# Reshaping an antibody interface with a DUF7344 protein

The target was a DUF7344 domain-containing protein from Halobacteria. Its site was largely helical, with adjoining loops, and mixed acidic side chains with nonpolar patches.

Target sequence: MVGTHELETVLDVCNHKHRRIVLATLADQEQPISINDLTNAIIKYNHHTPPTEAADETVTEVQISLHHLHLPKLAEAGFIRYDLERQVVESTPQLDREESDLSTILAMDSDLPTS

Starting antibody Fv: VH: EVQLVESGGGLVQPGGSLRLSCAASGFRSFRAPMNWVRQAPGKGLEWVGEIARPLLRETTHYAESVKGRFTISRDDSKNSLYLQMNSLKTEDTAVYYCARGPPKFIPSYGQKRPSPPWGQGTTVTVSS VL: DIVMTQTPLSLSVTPGQPASISCKSSQSLVNDFGKTLLNWVLQKPGQSPQRLIYEASNRYSGVPDRFSGSGSGTDFTLKISRVEAEDVGVYYCMQSLSPTTFGQGTKLEIK

Predicted complex (target, then binder):
């Protein structure tokens, strides 16, 4: 898996805003992040809502999509490891290696604030 | 194990310049906010500034007392943090610490975690 | 800037007795995620500062359980259930919600 396949893998994981938010959040962290905290990040940055004010239905929908769609896709691509028992996610060395490409792609997303 | 070591302090005249360094080991410093904090002789702690990369977008912020005179930078290849101090004043005399800041966005996981260390400090003396 | 006000500024305690330090912020320290970004820091004589408490009430690993933090919003308290000689130093509250600011410090001494 060299060259074009690595780029296409990066583009594929980044073709959904929830996954972009997960990757950007993990790039800021040095330790595992709970699935609950990732849910809150998506609510803030995708739904533009303070997580403390989010409707229960919205929280549940985001958590379901993380658990069944986005985290498995990111794990299969090698960017994360997640521990279902502890409900936490951590980055892999591959995320560090792809950080330059990720940073470039994420910079195109005007909805992601700098702070 | 996380370690931070400051260097570059010394004696300098008002109006002069110094560059402080902070070498980090045991963590990826570009992921957590990094801070400079100072302590004037016999006084309390004063925040100087931070460098962070929230969502992979680097930002810097400074205390009003140093804005325009101090610049924080980092070199990820050397895992090092720098404080460039220009137009120094006698009130800048202090011990300068670097410290890893807490994550502003992602909280802890409910487990206790090791206290991130502060460095040992480096002394800057600004006098005629 | 968020102003952090500590009381008392100095405290002299008989060994084995409790100590309590108050910290008040000029505005709420609760972020959009419901986290309270209040920390307690101890600087022992001749040493670098060390962190004791994060998010108002959580002890860092290695911090004795005689230290406890409490409070929410704008009013916070650090308690030491039984003061020991090693607890001497200056205690600071510190907020990390906006540009970091410190309280004035509370000097704890043994009498």
């Amino acid at each position: 898996m060299v060259g074009t396949h690595e780029l296409e893998t990066v583009l594929d994981v980044c073709n959904h805003k929830h996954r972009r938010i997960v990757l950007a959040t993990l790039a800021d962290q040095e330790q595992p992040i709970s699935i609950n905290d990732l849910t809150n990040a998506i609510i803030k940055y995708n739904h533009h809502t303070p997580p403390t004010e989010a409707a229960d239905e919205t929280v549940t929908e985001v958590q379901i999509s993380l658990h069944h769609l986005h985290l498995p896709k990111l794990a299969e691509a090698g960017f994360i490891r997640y521990d279902l028992e502890r409900q936490v996610v951590e980055s892999t060395p591959q995320l560090d290696r792809e950080e330059s490409d990720l940073s470039t792609i994420l910079a195109m997303d005007s909805d992601l604030p700098t702070s | 194990e996380v370690q931070l070591v400051e260097s570059g302090g010394g004696l300098v005249q008002p109006g002069g310049s110094l560059r402080l360094s902070c070498a980090a080991s045991g963590f990826r410093s570009f992921r957590a906010p990094m801070n400079w904090v100072r302590q004037a002789p016999g006084k309390g702690l004063e925040w100087v500034g931070e460098i962070a990369r929230p969502l992979l977008r680097e930002t810097t912020h400074y205390a009003e007392s140093v804005k325009g005179r101090f610049t924080i930078s980092r070199d990820d290849s050397k895992n090092s943090l720098y404080l460039q101090m220009n137009s120094l004043k006698t009130e800048d005399t202090a011990v300068y610490y670097c410290a890893r800041g807490p994550p502003k966005f992602i909280p802890s996981y409910g487990q206790k975690r090791p206290s991130p260390p502060w460095g040992q400090g480096t002394t800057v003396t600004v006098s005629s | 800037d968020i102003v952090m006000t500590q009381t008392p500024l100095s405290l002299s305690v008989t060994p084995g007795q409790p100590a309590s330090i108050s910290c008040k912020s000029s505005q709420s320290l609760v972020n959009d995620f419901g986290k309270t970004l209040l920390n307690w820091v101890l600087q022992k004589p001749g040493q670098s500062p060390q962190r004791l408490i994060y998010e108002a009430s959580n002890r860092y690993s290695g911090v004795p359980d005689r230290f406890s933090g409490s409070g929410s919003g704008t009013d916070f308290t650090l308690k030491i259930s039984r003061v020991e000689a090693e607890d001497v130093g200056v205690y600071y509250c510190m907020q990390s919600l906006s540009p970091t600011t410190f309280g004035q410090g509370t000097k704890l001494e043994i009498k």

Numbering runs sequentially along each chain, and binder residues are marked VH or VL. Every structure and outcome here was computed, and none was tested experimentally. Each trial made replacements in the template, the best design up to that point.

## 1. VH S29→K + S108→N

VH S29 grazed target E30, and VH S108 had no lasting partner. Computed binding stayed about level, so the template was kept. VH K29 reached target D96 without evident benefit, while VH N108 remained unengaged.

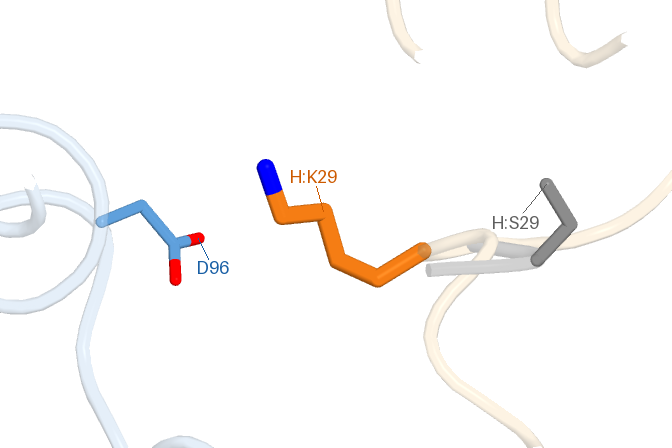
VH S29→K near target D96, with the old side chain gray, the new one orange and the target blue. Only one of the repeated predictions is pictured each time, with dashes for its possible hydrogen bonds; only those that persist from model to model count as bonds in the text.

## 2. VH R31→A + R57→Y

VH R31 hydrogen-bonded to the target's A27 backbone, touched E30 and formed a salt bridge with D96. VH R57 rested against target T114.

The pair underperformed in silico and was dropped. VH Y57 still met target T114, but VH A31 only brushed target A27 and D28. Losing arginine's reach and charge was the likelier cause.

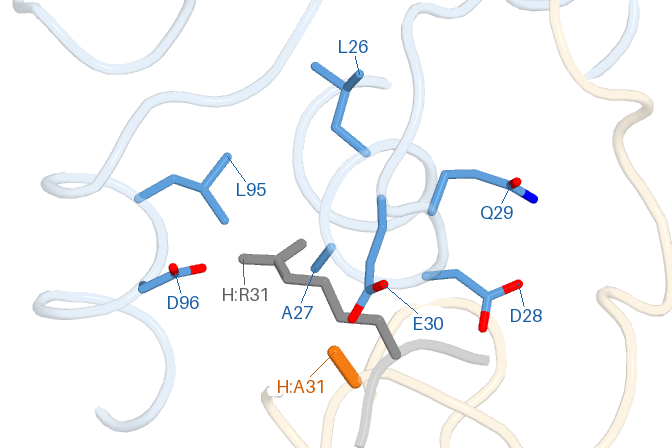
VH R31→A with target A27, E30 and D96.

## 3. VH L55→I + F105→I + I106→V + G110→Y

VH L55 touched target A24. In CDR-H3, VH F105 lay against target T25 and Y45, VH I106 met target T25 and D37, and VH G110 had no stable contact.

Computed binding went up, and this became the template. VH I105 fitted among target A24, T25, D28, Y45 and P113, with its backbone hydrogen-bonding to D28 and Y45. VH I55 added target L106, VH V106 added target I33, and VH Y110 found target P32. Smaller, branched side chains may have seated the loop more closely, though no replacement was tested alone.

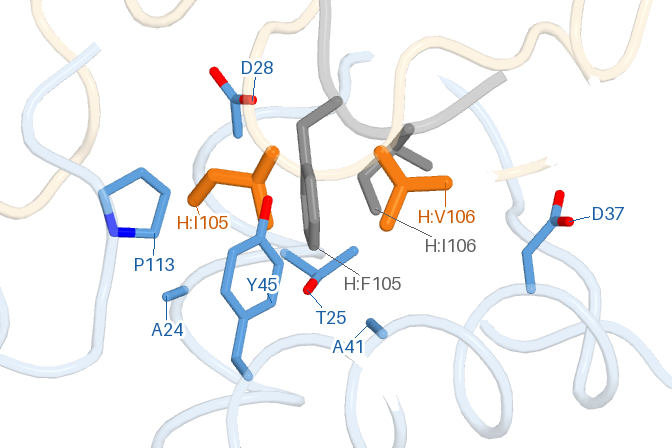
VH F105→I + I106→V with target T25, D28, D37 and Y45.

## 4. VH F27→A + P103→Y

VH F27 leaned on target E30, and VH P103 on target Q29. A large predicted loss left the template unchanged. VH A27 lost contact, while VH Y103 touched target D28 and Q29. Although new hydrogen bonds appeared elsewhere, those from the VH K104 and I105 backbones to target D28 vanished, suggesting that CDR-H3 had shifted unfavorably.

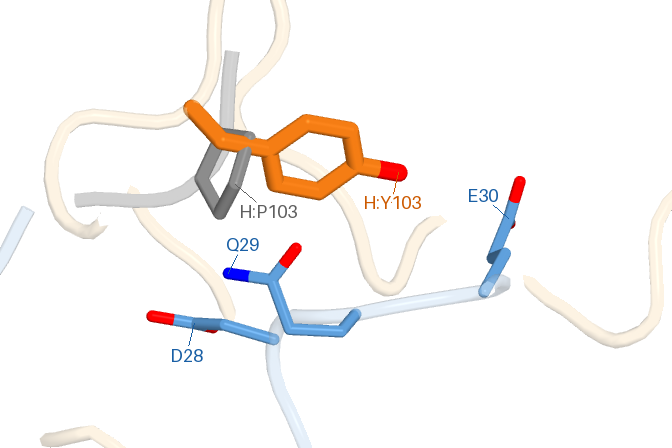
VH P103→Y with target D28, Q29 and E30.

## 5. VH R31→N + V106→R

VH R31 contacted target A27 and paired with D96, while VH V106 sat against target T25, I33 and D37. The variant came out far behind in the prediction and was discarded. It could not be placed reliably, so its contacts were unknown. Asparagine cannot form a salt bridge, and arginine may have crowded valine's space.

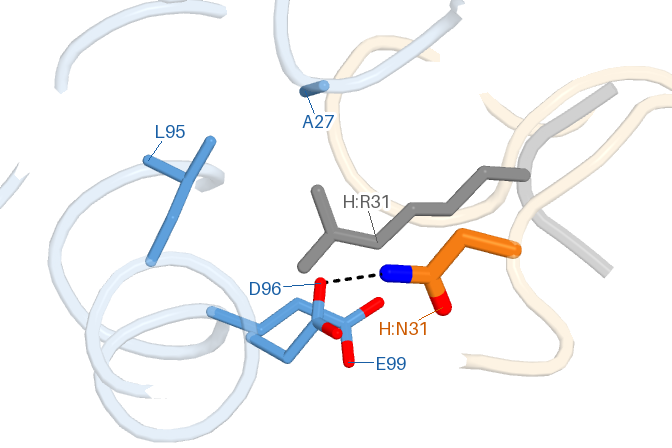
VH R31→N with target A27, L95, D96 and E99.

## 6. VH P114→L + VL V30→L

Neither original residue engaged the target consistently. The pair outperformed the template in silico and was carried forward. VH L114 now touched target Q31, whereas VL L30 stayed unengaged. That added packing may have helped, although VH R100 lost its salt bridge to target E30.

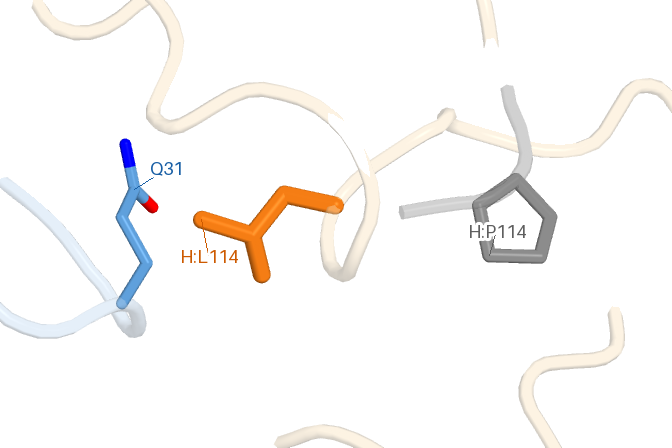
VH P114→L beside target Q31.

## 7. VH F30→Y + I55→Q + I105→Y + VL G34→Q

VH I55 touched target L106 and L112, and VH I105 occupied its niche by target T25 and Y45. VH F30 skimmed target D96, as VL G34 did target T52.

Computed binding went down sharply, and the template stood. No dependable arrangement of the complex emerged. Polarity at VH 55 or bulk at VH 105 could have been responsible, but the replacements could not be separated.

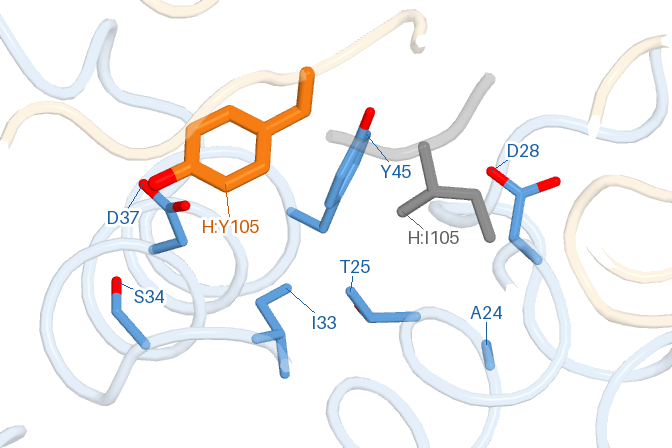
VH I105→Y, overlaid on the earlier pose, with target T25, D28 and Y45.

## 8. VH L56→Y + Y110→T

VH L56 contacted target A27, E99, L102 and S103, while VH Y110 by now only grazed target Q31. The prediction hardly moved, and neither replacement was kept. VH Y56 reached target L106, A107 and L112 and hydrogen-bonded to the P113 backbone. VH I55 took over target A27 and L102, perhaps balancing the exchange. VH T110 remained marginal.

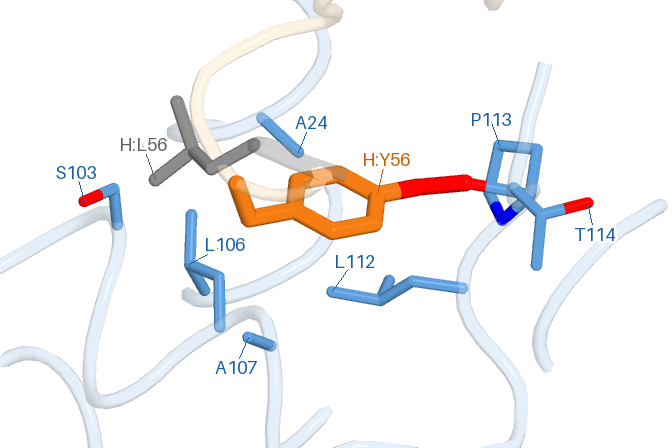
VH L56→Y with target S103, L106, L112 and P113.

## 9. VH R53→S + P54→R

In CDR-H2, VH R53 formed a salt bridge with target E99, and VH P54 touched target T114. The result was a predicted gain and a new template.

VH S53 hydrogen-bonded to target D28, while VH R54 lay against target E99 and bonded through its backbone to S103. VH I55 gained target A24, A27 and D28, though VH L56 lost some contacts. Moving the arginine along apparently kept a positive charge near one acid while letting serine engage another.

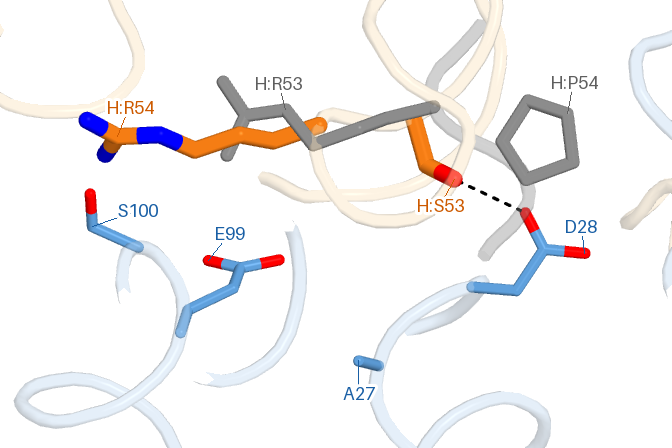
VH R53→S + P54→R with target A27, D28, E99 and S100.

## 10. VH S53→R + K104→S

VH S53 and the VH K104 backbone both hydrogen-bonded to target D28, and the lysine also touched target S115. This variant underperformed badly in silico and was set aside. VH R53 made a salt bridge with target D28, but VH S104 scarcely reached it, and VH R31 lost bonds to the target backbone. The new charge pair seemingly could not repay those losses.

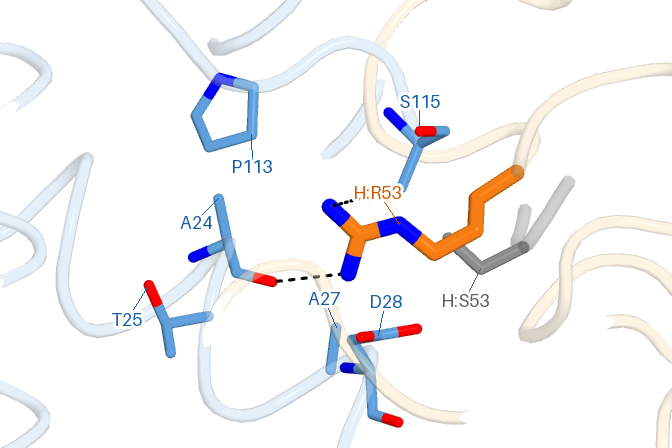
VH S53→R with target D28, P113 and S115.

## 11. VH A32→Y + I55→H + K104→V + VL F33→D

The VH A32 and K104 backbones bonded to target E30 and D28, respectively. VH I55 nestled among target residues including A24, A27 and L106, and VL F33 covered target N40, A41, K44 and P51.

The predicted loss was large, so nothing was retained. VH V104 kept its backbone bond, but VH Y32 did not. VH H55 hydrogen-bonded to target D28, while VH S53 stopped doing so. VL D33 kept only target K44, through a salt bridge. Trading nonpolar surface for polar contacts probably contributed.

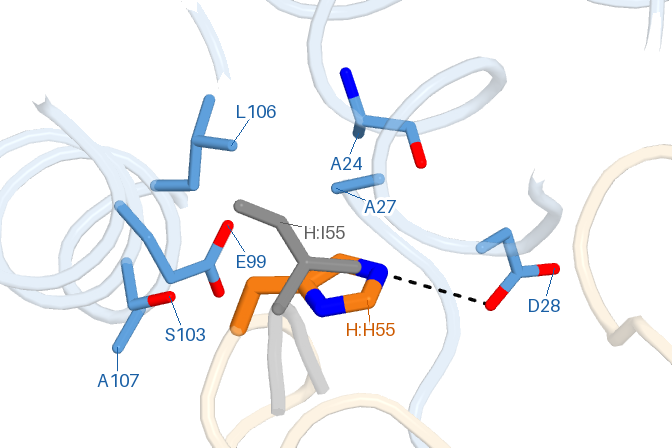
VH I55→H with target A24, A27, D28 and L106.

## 12. VH S29→L + Q111→E

VH S29 lightly touched target E30 and D96, and VH Q111 had no regular partner. The variant roughly tied in the prediction, leaving the template in place. Neither new residue held a contact, consistent with both positions being peripheral.

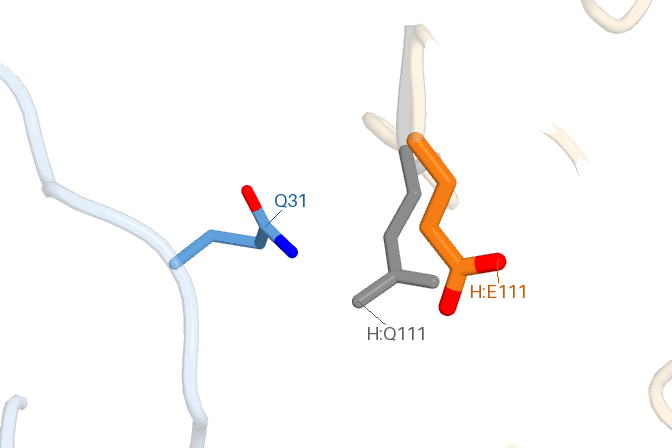
VH Q111→E with target Q31.

## 13. VH P33→L + R113→E

VH P33 brushed target D28, while VH R113 no longer had a lasting contact. The pair came out ahead in the prediction and entered the template. Neither new residue engaged the target steadily, so direct contacts did not explain the gain. Elsewhere, VH R28 bonded to the target's T92 backbone and VH L56 met target D28, suggesting an indirect effect.

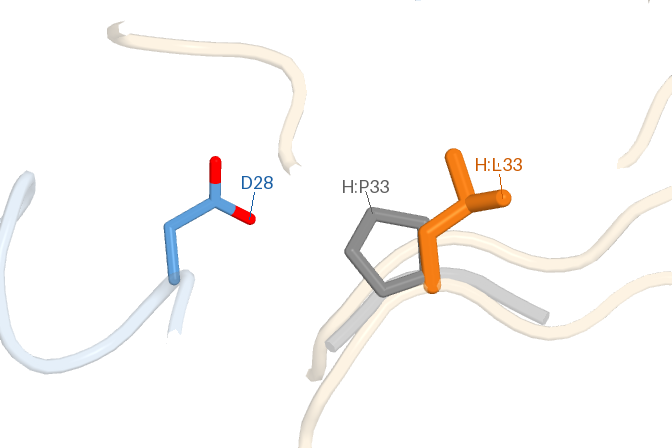
VH P33→L with target D28.

## 14. VH F30→W + S53→R

VH F30 grazed target E30, and VH S53 hydrogen-bonded to target D28. Computed binding went down steeply, and the template was kept. VH W30 bonded to target E99 and VH R53 paired with target D28, but VH R28 lost its bonds to target S91. As in trial 10, arginine at VH 53 may have disturbed CDR-H1, though again it was not tested alone.

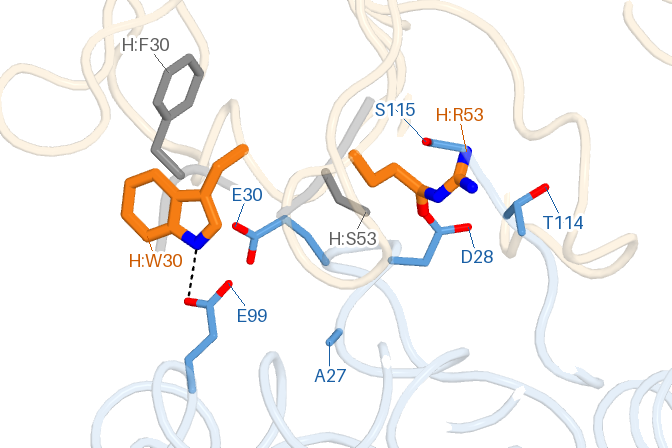
VH F30→W + S53→R with target D28, E30 and E99.

## 15. VH I55→N + VL F33→Y

VH I55 contacted target A24, A27, D28, S103 and L106, while VL F33 lay against target N40, A41 and K44. The pair fell far behind in the prediction and was not adopted. VL Y33 preserved its contacts and added target P51. VH N55 bonded to the target's A24 backbone but packed only against A27, making lost nonpolar contact the likelier explanation.

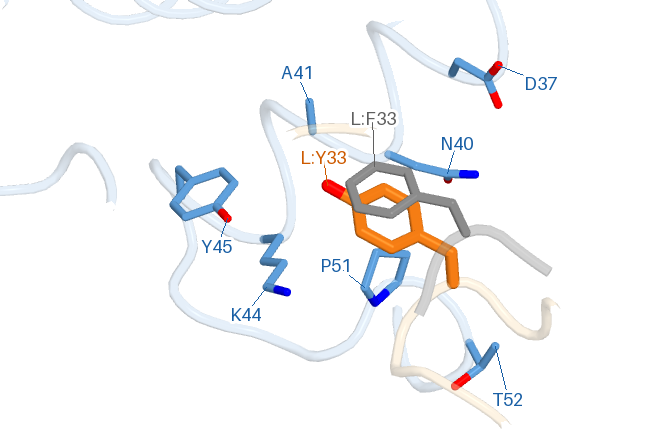
VL F33→Y with target N40, A41, K44 and P51.

## The final design

The best design came from trial 13 and far outperformed the start in silico, with a confidently predicted interface. It carried VH P33→L + R53→S + P54→R + L55→I + F105→I + I106→V + G110→Y + R113→E + P114→L + VL V30→L.

Final sequence: VH: EVQLVESGGGLVQPGGSLRLSCAASGFRSFRALMNWVRQAPGKGLEWVGEIASRILRETTHYAESVKGRFTISRDDSKNSLYLQMNSLKTEDTAVYYCARGPPKIVPSYYQKELSPPWGQGTTVTVSS VL: DIVMTQTPLSLSVTPGQPASISCKSSQSLLNDFGKTLLNWVLQKPGQSPQRLIYEASNRYSGVPDRFSGSGSGTDFTLKISRVEAEDVGVYYCMQSLSPTTFGQGTKLEIK

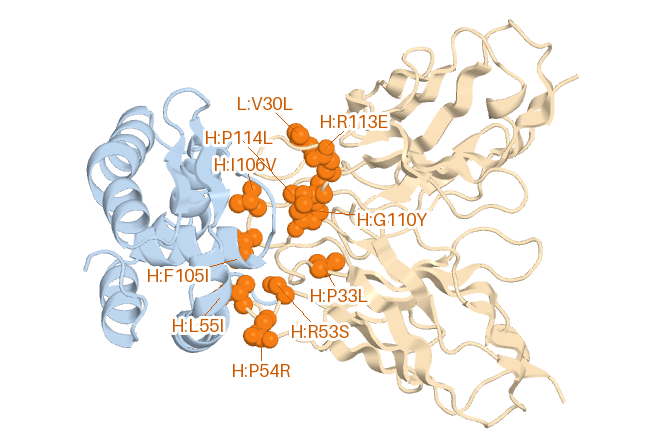
The final complex, with the target pale blue, the binder pale orange and side chains that differ from the start as orange spheres.

## What this target wants from a binder

The predictions favored branched nonpolar side chains at the heart of the interface: VH I55 against target A24, A27 and L106, VH I105 by target T25 and Y45, and VH V106 by target I33. An aromatic VL F33 covered target N40, A41 and K44.

Around these, they favored arginines facing acids, with VH R28 and R31 at target D96, VH R54 at target E99 and VH R100 at target E30. Target D28 was better served by hydrogen bonds from small VH S53 and the backbone of VH 104 and 105.

The predictions disfavored designs that removed VH R31, made VH 55 polar, restored arginine at VH 53, or added bulk at VH 103, 105 or 106. These lessons were inferred from combined replacements, but a pattern recurred: a new salt bridge did not rescue a design that lost established packing or hydrogen bonds.